Side-chain edits in a minibinder designed against 2-iminobutanoate/2-iminopropanoate deaminase

The target is 2-iminobutanoate/2-iminopropanoate deaminase, an enzyme that hydrolyzes reactive intermediates of amino acid metabolism. The site considered here is formed by its surface loops and is rich in proline, glycine and alanine.

Target sequence: MDLIHTPHATPPAGHYSQAVRANGFVFVSGQLGFLPAAKPGERPQLAQGVAAQTEAALRSLAAILQAAGASMASVVNVTVYIPDVGLWNDVNSVYERSFGDHKPARAIVPTRELHYGALVEISAVAVVPQG

Starting binder, 79 residues: SAEKKYELLLKMTKEKLKKAIVAVARVMAGGGTDSGLKETSVKDWTEEEIIDRIMWMVGFADDKQQDLIEAALEEILNQ

Predicted structure:
């Protein structure tokens, strides 16, 4: 079992890893759409709007997968959390562009308020290709 | 302040920066417990990457955590 840490993705802000790799699978923690902080030590801000947040979250997911020896193409399951079902179409448009012809198992789940006021959170499971 | 923490980090060797990121991660995880992040987790990171990750955590820290982080960084720098 390997704990995955990469400087190229949103860091964890609590008691969890960016991902865990075990038995040929990679389990990626929920990714939020943060931008780099404007100044060192300033609270990072979420990208403006759900489309930009989804792009940022998927970019972070892709970086974590790469660090784990996987890729977006090897994702098998995705769960997308949104605080309002009215955001579904905007999230889905970005999602479809990012995955292209690859169609992982998926749920988009309307919730209540996400942490930090986020408009989207994305977790995923991928397989590590066999060598 | 955030500026002071940043200045402290800029004075550290990479060996001290690896200790610093572990200490800060422990503070953010509630203190007293292992955060799961180890010095070996960041062995291939650059100094800039380690500093940026620490300052990201500083950006989310509350006032108590800010004080704990600053004290930990001062202690590590003076080792």
């Amino acid at each position: 079992m390997d704990l995955i840490h990469t400087p190229h993705a949103t860091p964890p802000a609590g008691h969890y890893s960016q991902a865990v790799r075990a038995n040929g699978f990679v389990f990626v923690s929920g990714q939020l759409g943060f931008l780099p902080a404007a100044k060192p030590g300033e609270r990072p801000q979420l990208a403006q709007g759900v489309a930009a947040q989804t792009e940022a979250a998927l970019r972070s997911l892709a970086a974590i997968l790469q660090a784990a020896g996987a890729s977006m193409a090897s994702v098998v399951n995705v769960t997308v959390y949104i605080p309002d079902v009215g955001l579904w179409n905007d999230v889905n448009s970005v999602y479809e562009r990012s995955f292209g012809d690859h169609k992982p198992a998926r749920a988009i789940v309307p919730t209540r308020e996400l942490h930090y006021g986020a408009l989207v959170e994305i977790s995923a499971v991928a397989v590590v290709p066999q060598g | 302040s955030a500026e002071k923490k940043y200045e402290l980090l800029l004075k550290m060797t990479k060996e001290k920066l690896k200790k610093a990121i572990v200490a800060v991660a422990r503070v953010m995880a509630g203190g007293g417990t292992d955060s799961g992040l180890k010095e070996t987790s960041v062995k291939d990171w650059t100094e800039e990457e380690i500093i940026d990750r620490i300052m990201w955590m500083v950006g989310f820290a509350d006032d108590k955590q800010q004080d704990l982080i600053e004290a930990a960084l001062e202690e590590i720098l003076n080792q």

All structures and changes in binding described here are predictions, and none has been measured. Each trial edits the best design so far, called the incumbent, and is compared with it. The first incumbent is the starting binder, which cannot be placed on the target with confidence.

Trial 1. Changing Glu47 to Pro and Trp56 to Phe, both in helix 3 of the binder, leaves its predicted hold on the target looser. Neither design has a reliable placement, so contacts cannot explain the result. Proline restricts the backbone and phenylalanine offers less surface than tryptophan, but their effects cannot be separated. Both edits are dropped.

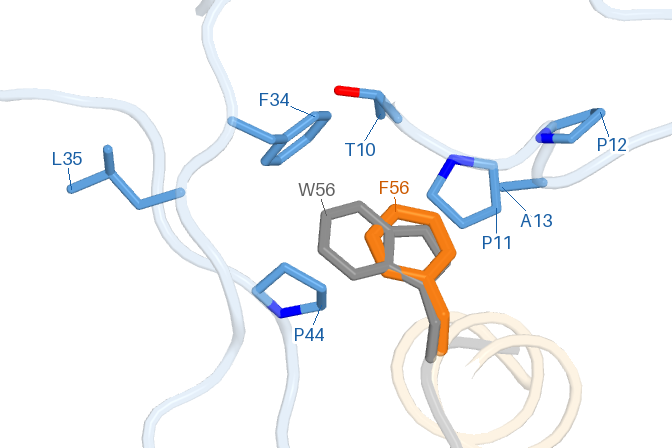
Binder Trp56 to Phe, with the old side chain in gray, the new one in orange, and target residues including Pro11, Phe34 and Pro44 in blue. The close-ups each come from a single predicted structure, whose polar contacts are dashed; the text follows the consensus of the predictions, so the two can differ.

Trial 2. With Trp45 to His in a binder loop and Trp56 to Tyr in helix 3, predicted binding suffers. Each edit replaces a large indole with a smaller, more polar ring. Lost nonpolar surface is a possible cause, although the complex is too uncertain to show it, and the incumbent stays.

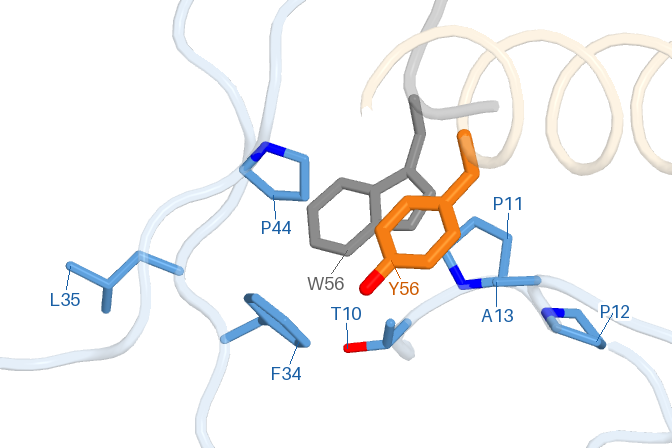
Binder Trp56 to Tyr, shown with target Thr10 through Ala13, Phe34, Leu35 and Pro44.

Trial 3. The variant with Ala29 to Gly in helix 2 and Met55 to Thr in helix 3 is modelled to bind worse. No dependable contacts are available. Both new residues favor helices less than those they replace, so either might unsettle the fold. Neither is kept.

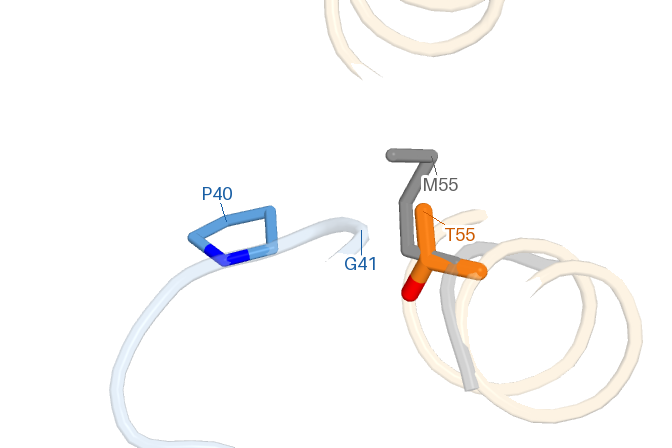
Binder Met55 to Thr, shown with target Pro40 and Gly41.

Trial 4. For the binder carrying Tyr6 to Phe in helix 1 and Ser35 to Ala in a loop, the computed association is on par with the incumbent's. This variant can be placed on the target: its Phe6 rests against target Pro40, and its Ala35 grazes target His15. Each edit removes a hydroxyl group, but the better-defined placement brings no clear overall gain, and the pair is set aside.

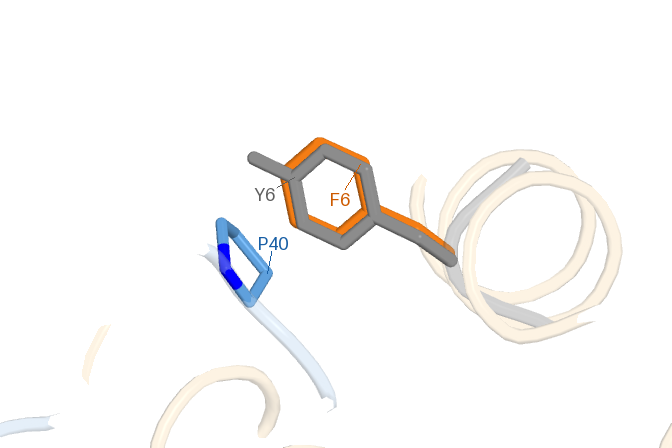
Binder Tyr6 to Phe, shown with target Pro40.

Trial 5. When Asp34 to Glu in a loop and Phe60 to Ile in helix 3 are set against the incumbent, the predicted advantage goes to the incumbent. One edit lengthens an acidic side chain, and the other exchanges a flat ring for a branched aliphatic group. Without a trustworthy complex, the loss cannot be traced to either.

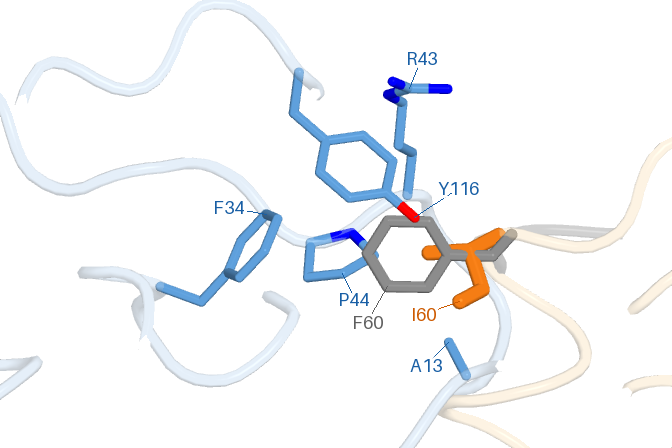
Binder Phe60 to Ile, shown with target Ala13, Phe34, Arg43, Pro44 and Tyr116.

Trial 6. Glu49 to Lys, in helix 3, is expected to weaken binding. The edit reverses a charge, which could disturb electrostatics within the binder or toward the target. Both placements are uncertain, so no particular contact can be blamed. Glu49 is retained.

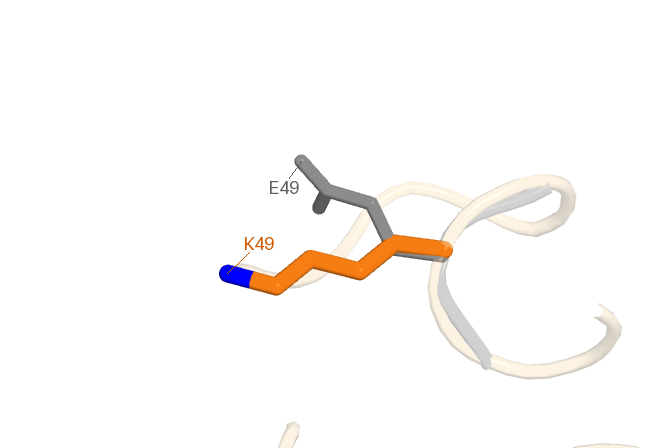
Binder Glu49 to Lys, with the old binder overlaid on the new pose and no target residue near enough to draw.

Trial 7. Ser41 to Asp, in a binder loop, leaves the predicted hold on the target about as it was. A carboxylate replaces a small hydroxyl group, but the binder's position remains unresolved and no partner can be assigned to it. The incumbent is unchanged.

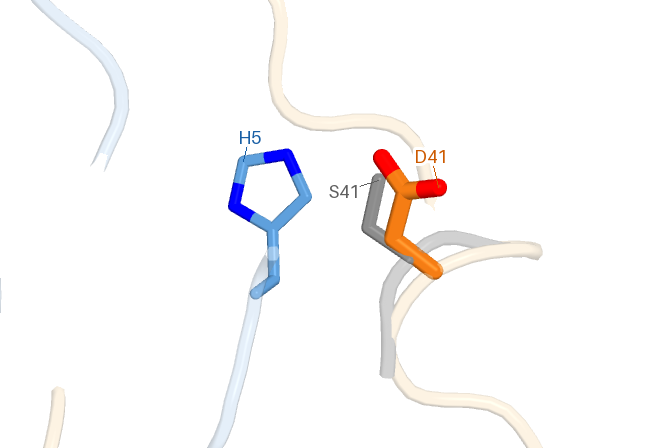
Binder Ser41 to Asp, shown with target His5.

Trial 8. With Met57 to Leu, in helix 3, predicted binding is essentially unaffected. Leucine is similar to methionine in size and hydrophobicity, though branched and less flexible. The model again gives no reliable contacts, and the starting binder remains the incumbent.

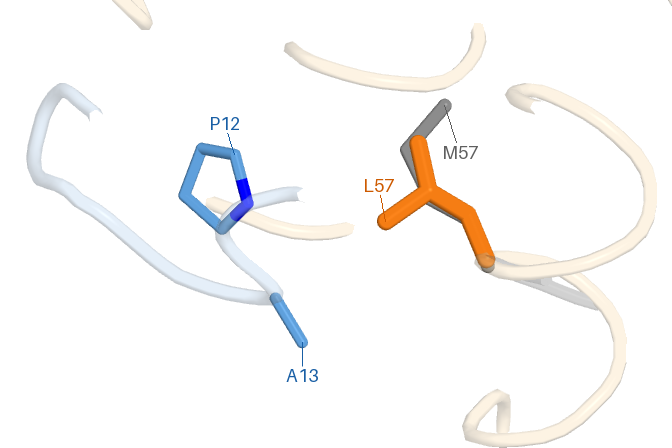
Binder Met57 to Leu, shown with target Pro12 and Ala13.

Trial 9. The variant combining Ser41 to Asp and Met57 to Leu is modelled to bind better. It has a well-defined placement, in which binder Asp41 lies against target His5 and hydrogen bonds to it, while binder Leu57 meets target Pro11 and Ala13. A carboxylate is a natural acceptor for a histidine ring NH, and leucine suits the small nonpolar surfaces of proline and alanine. Since neither edit helps clearly alone, the two contacts may cooperate to fix one orientation. This variant becomes the incumbent.

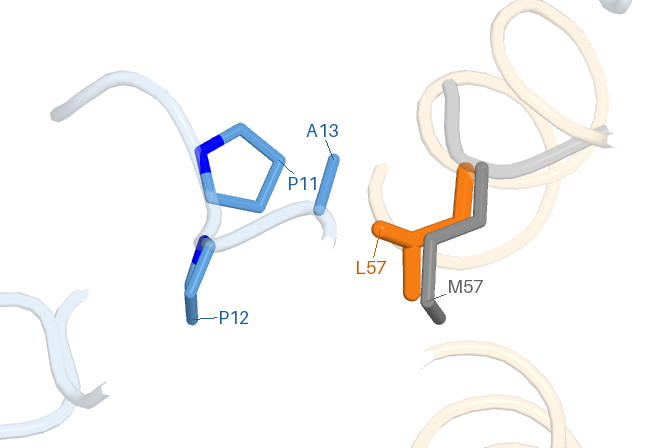
Binder Met57 to Leu, shown with target Pro11, Pro12 and Ala13.

Trial 10. For the binder carrying Leu37 to Phe, in a loop, the computed association is disfavored relative to the incumbent. Leu37 sits against target His5, the residue that binder Asp41 also engages. With phenylalanine the placement becomes uncertain, which suggests that a larger, rigid ring fits poorly around this histidine. Leu37 stays.

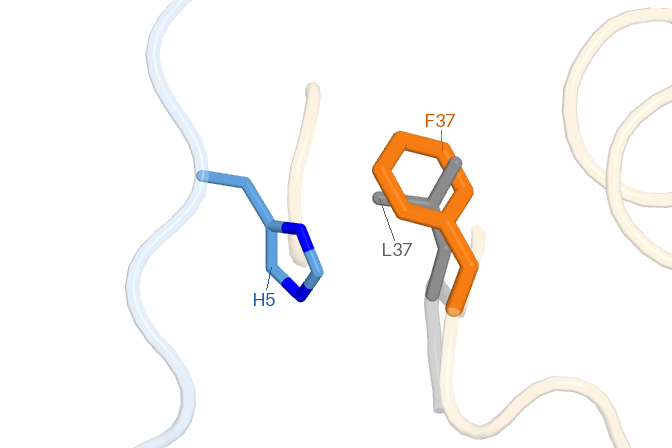
Binder Leu37 to Phe, shown with target His5.

Trial 11. When Trp45 to Asn in a loop and Met55 to Pro in helix 3 are compared with the incumbent, a large predicted advantage lies with the incumbent. There, Trp45 covers target His5, Thr6 and Pro7, and Met55 lies on target Pro40 and Gly41. The variant has no reliable placement. Asparagine cannot supply the broad face of an indole, and proline tends to break a helix, so either edit or both may be responsible. Both are discarded.

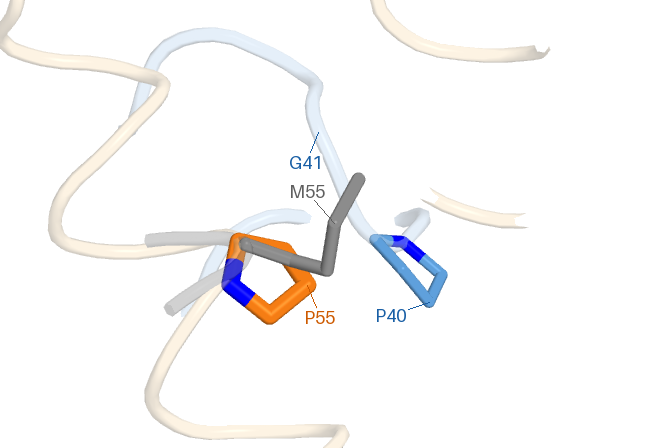
Binder Met55 to Pro, shown with target Pro40 and Gly41.

Trial 12. Glu49 to Lys, now made alongside Asp41 and Leu57, is expected to weaken binding greatly. In the incumbent, Glu49 contacts target Pro7, whereas the lysine variant cannot be positioned with confidence. Glu49 makes no salt bridge to the target, so its contacts do not explain the size of the loss. Lysine is unfavorable in both backgrounds, perhaps through a broader effect of charge, and the edit is dropped.

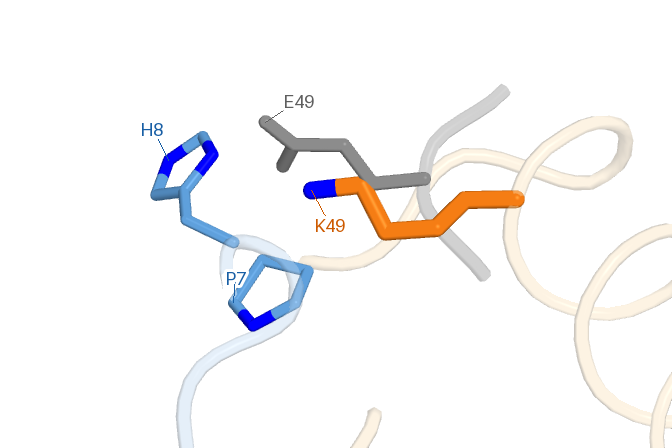
Binder Glu49 to Lys, shown with target Pro7 and His8.

Trial 13. Phe60 to Tyr, in helix 3, leaves the predicted hold on the target looser. Phe60 nestles among target Ala13, Phe34, Pro44 and Tyr116, a largely nonpolar group, and with tyrosine the complex is no longer well defined. The added hydroxyl may lack room there, or may be shielded from water without finding a partner. The incumbent stands.

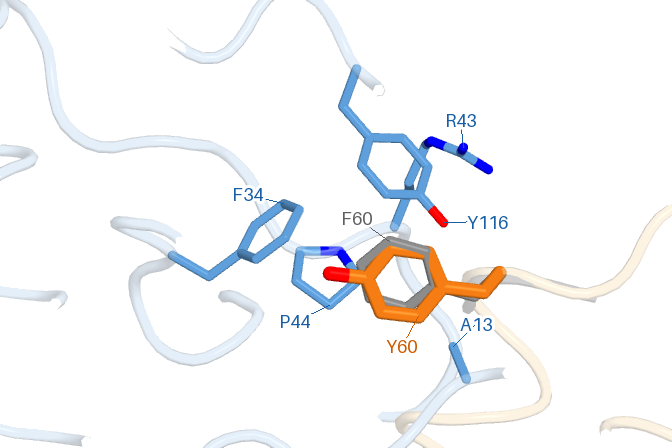
Binder Phe60 to Tyr, shown with target Ala13, Phe34, Arg43, Pro44 and Tyr116.

Trial 14. With Arg53 to Asn, in helix 3, predicted binding improves greatly. Arg53 hydrogen bonds to the backbone of target Thr6 and leans on target Pro11, while Asn53 bonds instead to the backbone of target Pro7. Elsewhere, target Ala13 gains contact with binder Met28 and loses contact with binder Phe60. A short amide can donate to a backbone carbonyl with less loss of freedom than a long, charged arginine, and it may let the helix seat more favorably against the loop. The edit is carried forward.

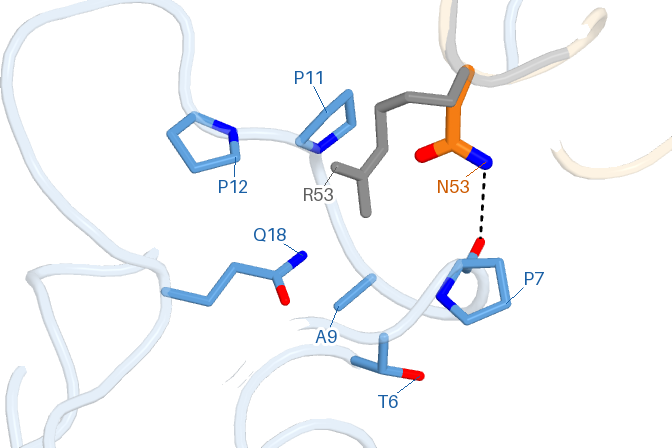
Binder Arg53 to Asn, shown with target Thr6, Pro7, Ala9, Pro11, Pro12 and Gln18.

Trial 15. The Tyr6 to Ile variant, edited in helix 1, is modelled to bind much as the incumbent does. Both side chains touch target Pro40. Target Gly41 gains a backbone-to-backbone hydrogen bond with binder Met55 but loses contact with binder Ala2. These changes may offset each other, and the proline appears to accept either an aromatic or an aliphatic neighbor. Tyr6 is retained.

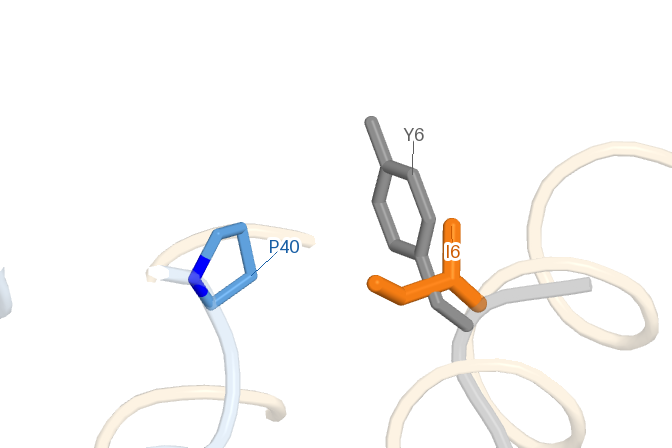
Binder Tyr6 to Ile, shown with target Pro40.

Trial 16. For the binder carrying Phe60 to Met, in helix 3, the computed association is favored over the incumbent. At this stage Phe60 contacts target Phe34, Arg43, Pro44 and Tyr116, and methionine keeps all of these except Arg43. No new contact accounts for the gain, so the likely reason is fit. A flexible, unbranched thioether may adapt to the surrounding rings better than rigid phenylalanine or tyrosine, and sulfur often interacts well with aromatic groups. Met60 joins the incumbent.

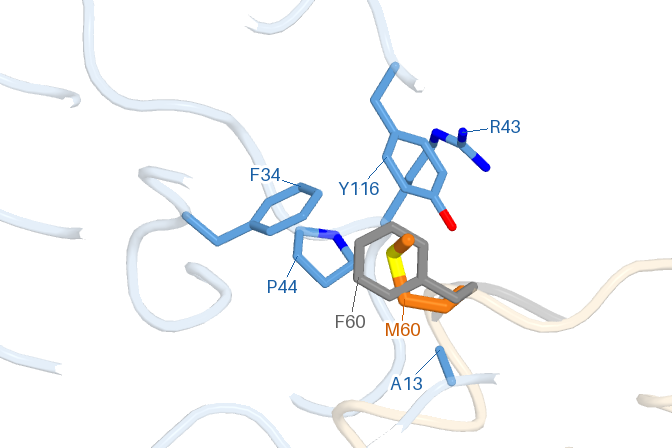
Binder Phe60 to Met, shown with target Ala13, Phe34, Arg43, Pro44 and Tyr116.

Trial 17. When Met28 to Ile, in helix 2, is weighed against the incumbent, the predicted advantage goes to the incumbent by a wide margin. Either side chain reaches target Ala13. However, the hydrogen bond to target His15 moves from the backbone of binder Ala29 to that of binder Asp34. Isoleucine branches close to the main chain and may shift this end of the helix, although the contacts alone do not account for so large a loss. Met28 stays.

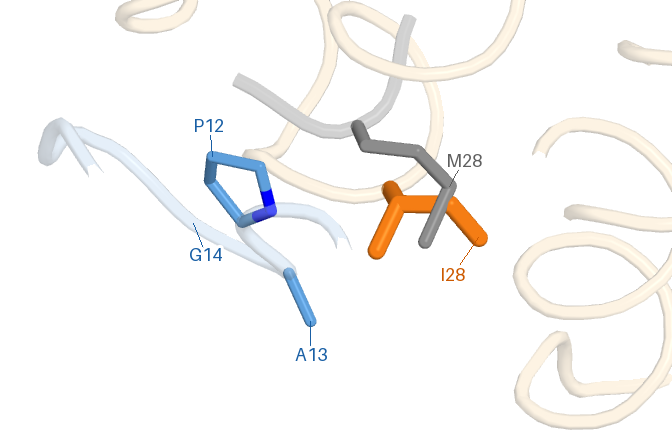
Binder Met28 to Ile, shown with target Pro12, Ala13 and Gly14.

Trial 18. Asp41 to Pro, in a binder loop, is expected to weaken binding. Asp41 both touches target His5 and hydrogen bonds to it, whereas proline makes no persistent contact with the target. Binder Ala29 also exchanges its backbone hydrogen bond to target His15 for simple packing. Losing polar contacts at both histidines plausibly explains the result, and the edit is not kept.

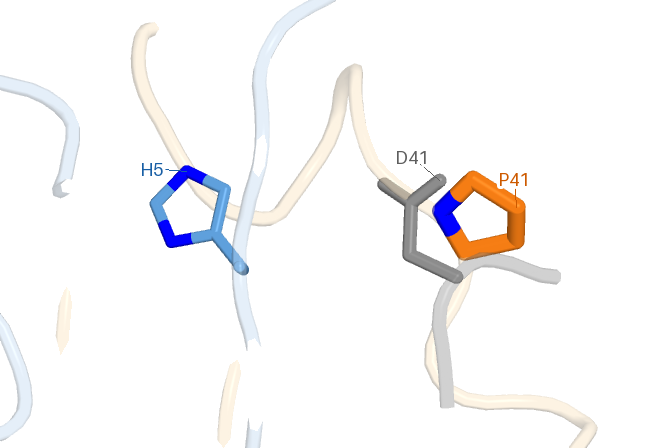
Binder Asp41 to Pro, shown with target His5.

The best design overall is that of trial 16, which carries Ser41 to Asp, Arg53 to Asn, Met57 to Leu and Phe60 to Met. It is predicted to bind far better than the starting binder, and its interface is modelled with confidence.

Final binder sequence: SAEKKYELLLKMTKEKLKKAIVAVARVMAGGGTDSGLKETDVKDWTEEEIIDNIMWLVGMADDKQQDLIEAALEEILNQ

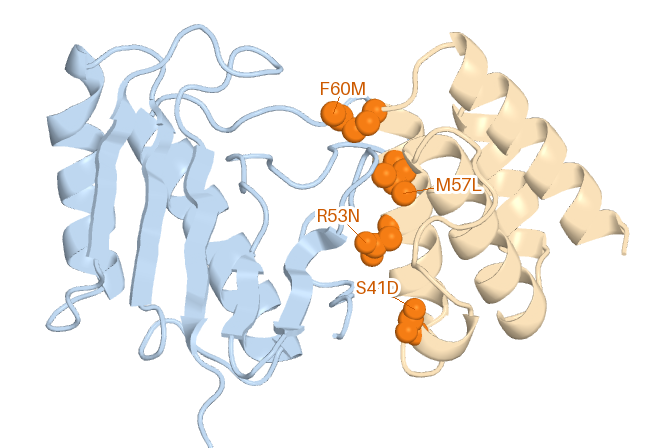
The whole final complex, with the target in pale blue, the binder in pale orange, and side chains that differ from the start as orange spheres.

The predictions favor a binder that lays nonpolar side chains over the target's proline-rich loops and offers hydrogen bonds to its histidines and exposed backbone. Around target His5, they favor an acceptor at binder Asp41, with Leu37 and the broad ring of Trp45 packed alongside and a backbone hydrogen bond from Gly36. On helix 2, they favor unbranched Met28 against target Ala13, with the backbone of binder Ala29 bonded to target His15.

Helix 3 carries much of the remaining interface. Here the predictions favor a short amide at position 53 for the backbone of target Pro7, and flexible, nonpolar methionine at 60 for target Phe34, Pro44 and Tyr116. Leucine at 57 suits target Pro11 and Ala13, though its benefit appears only together with Asp41. Binder Trp56 spans target Thr10, Pro11, Phe34 and Pro44, and binder Met55 covers target Pro40 and Gly41. Like Trp45, these two are edited only in pairs, so their individual importance is inferred. Binder position 6 appears tolerant of different large hydrophobic side chains.

The predictions disfavor lysine at binder position 49 and isoleucine at 28 most strongly among the single edits, followed by phenylalanine at 37, proline at 41 and tyrosine at 60. They also disfavor every tested pair of edits that shrinks an interface tryptophan or replaces Met55 with a residue poorly suited to a helix.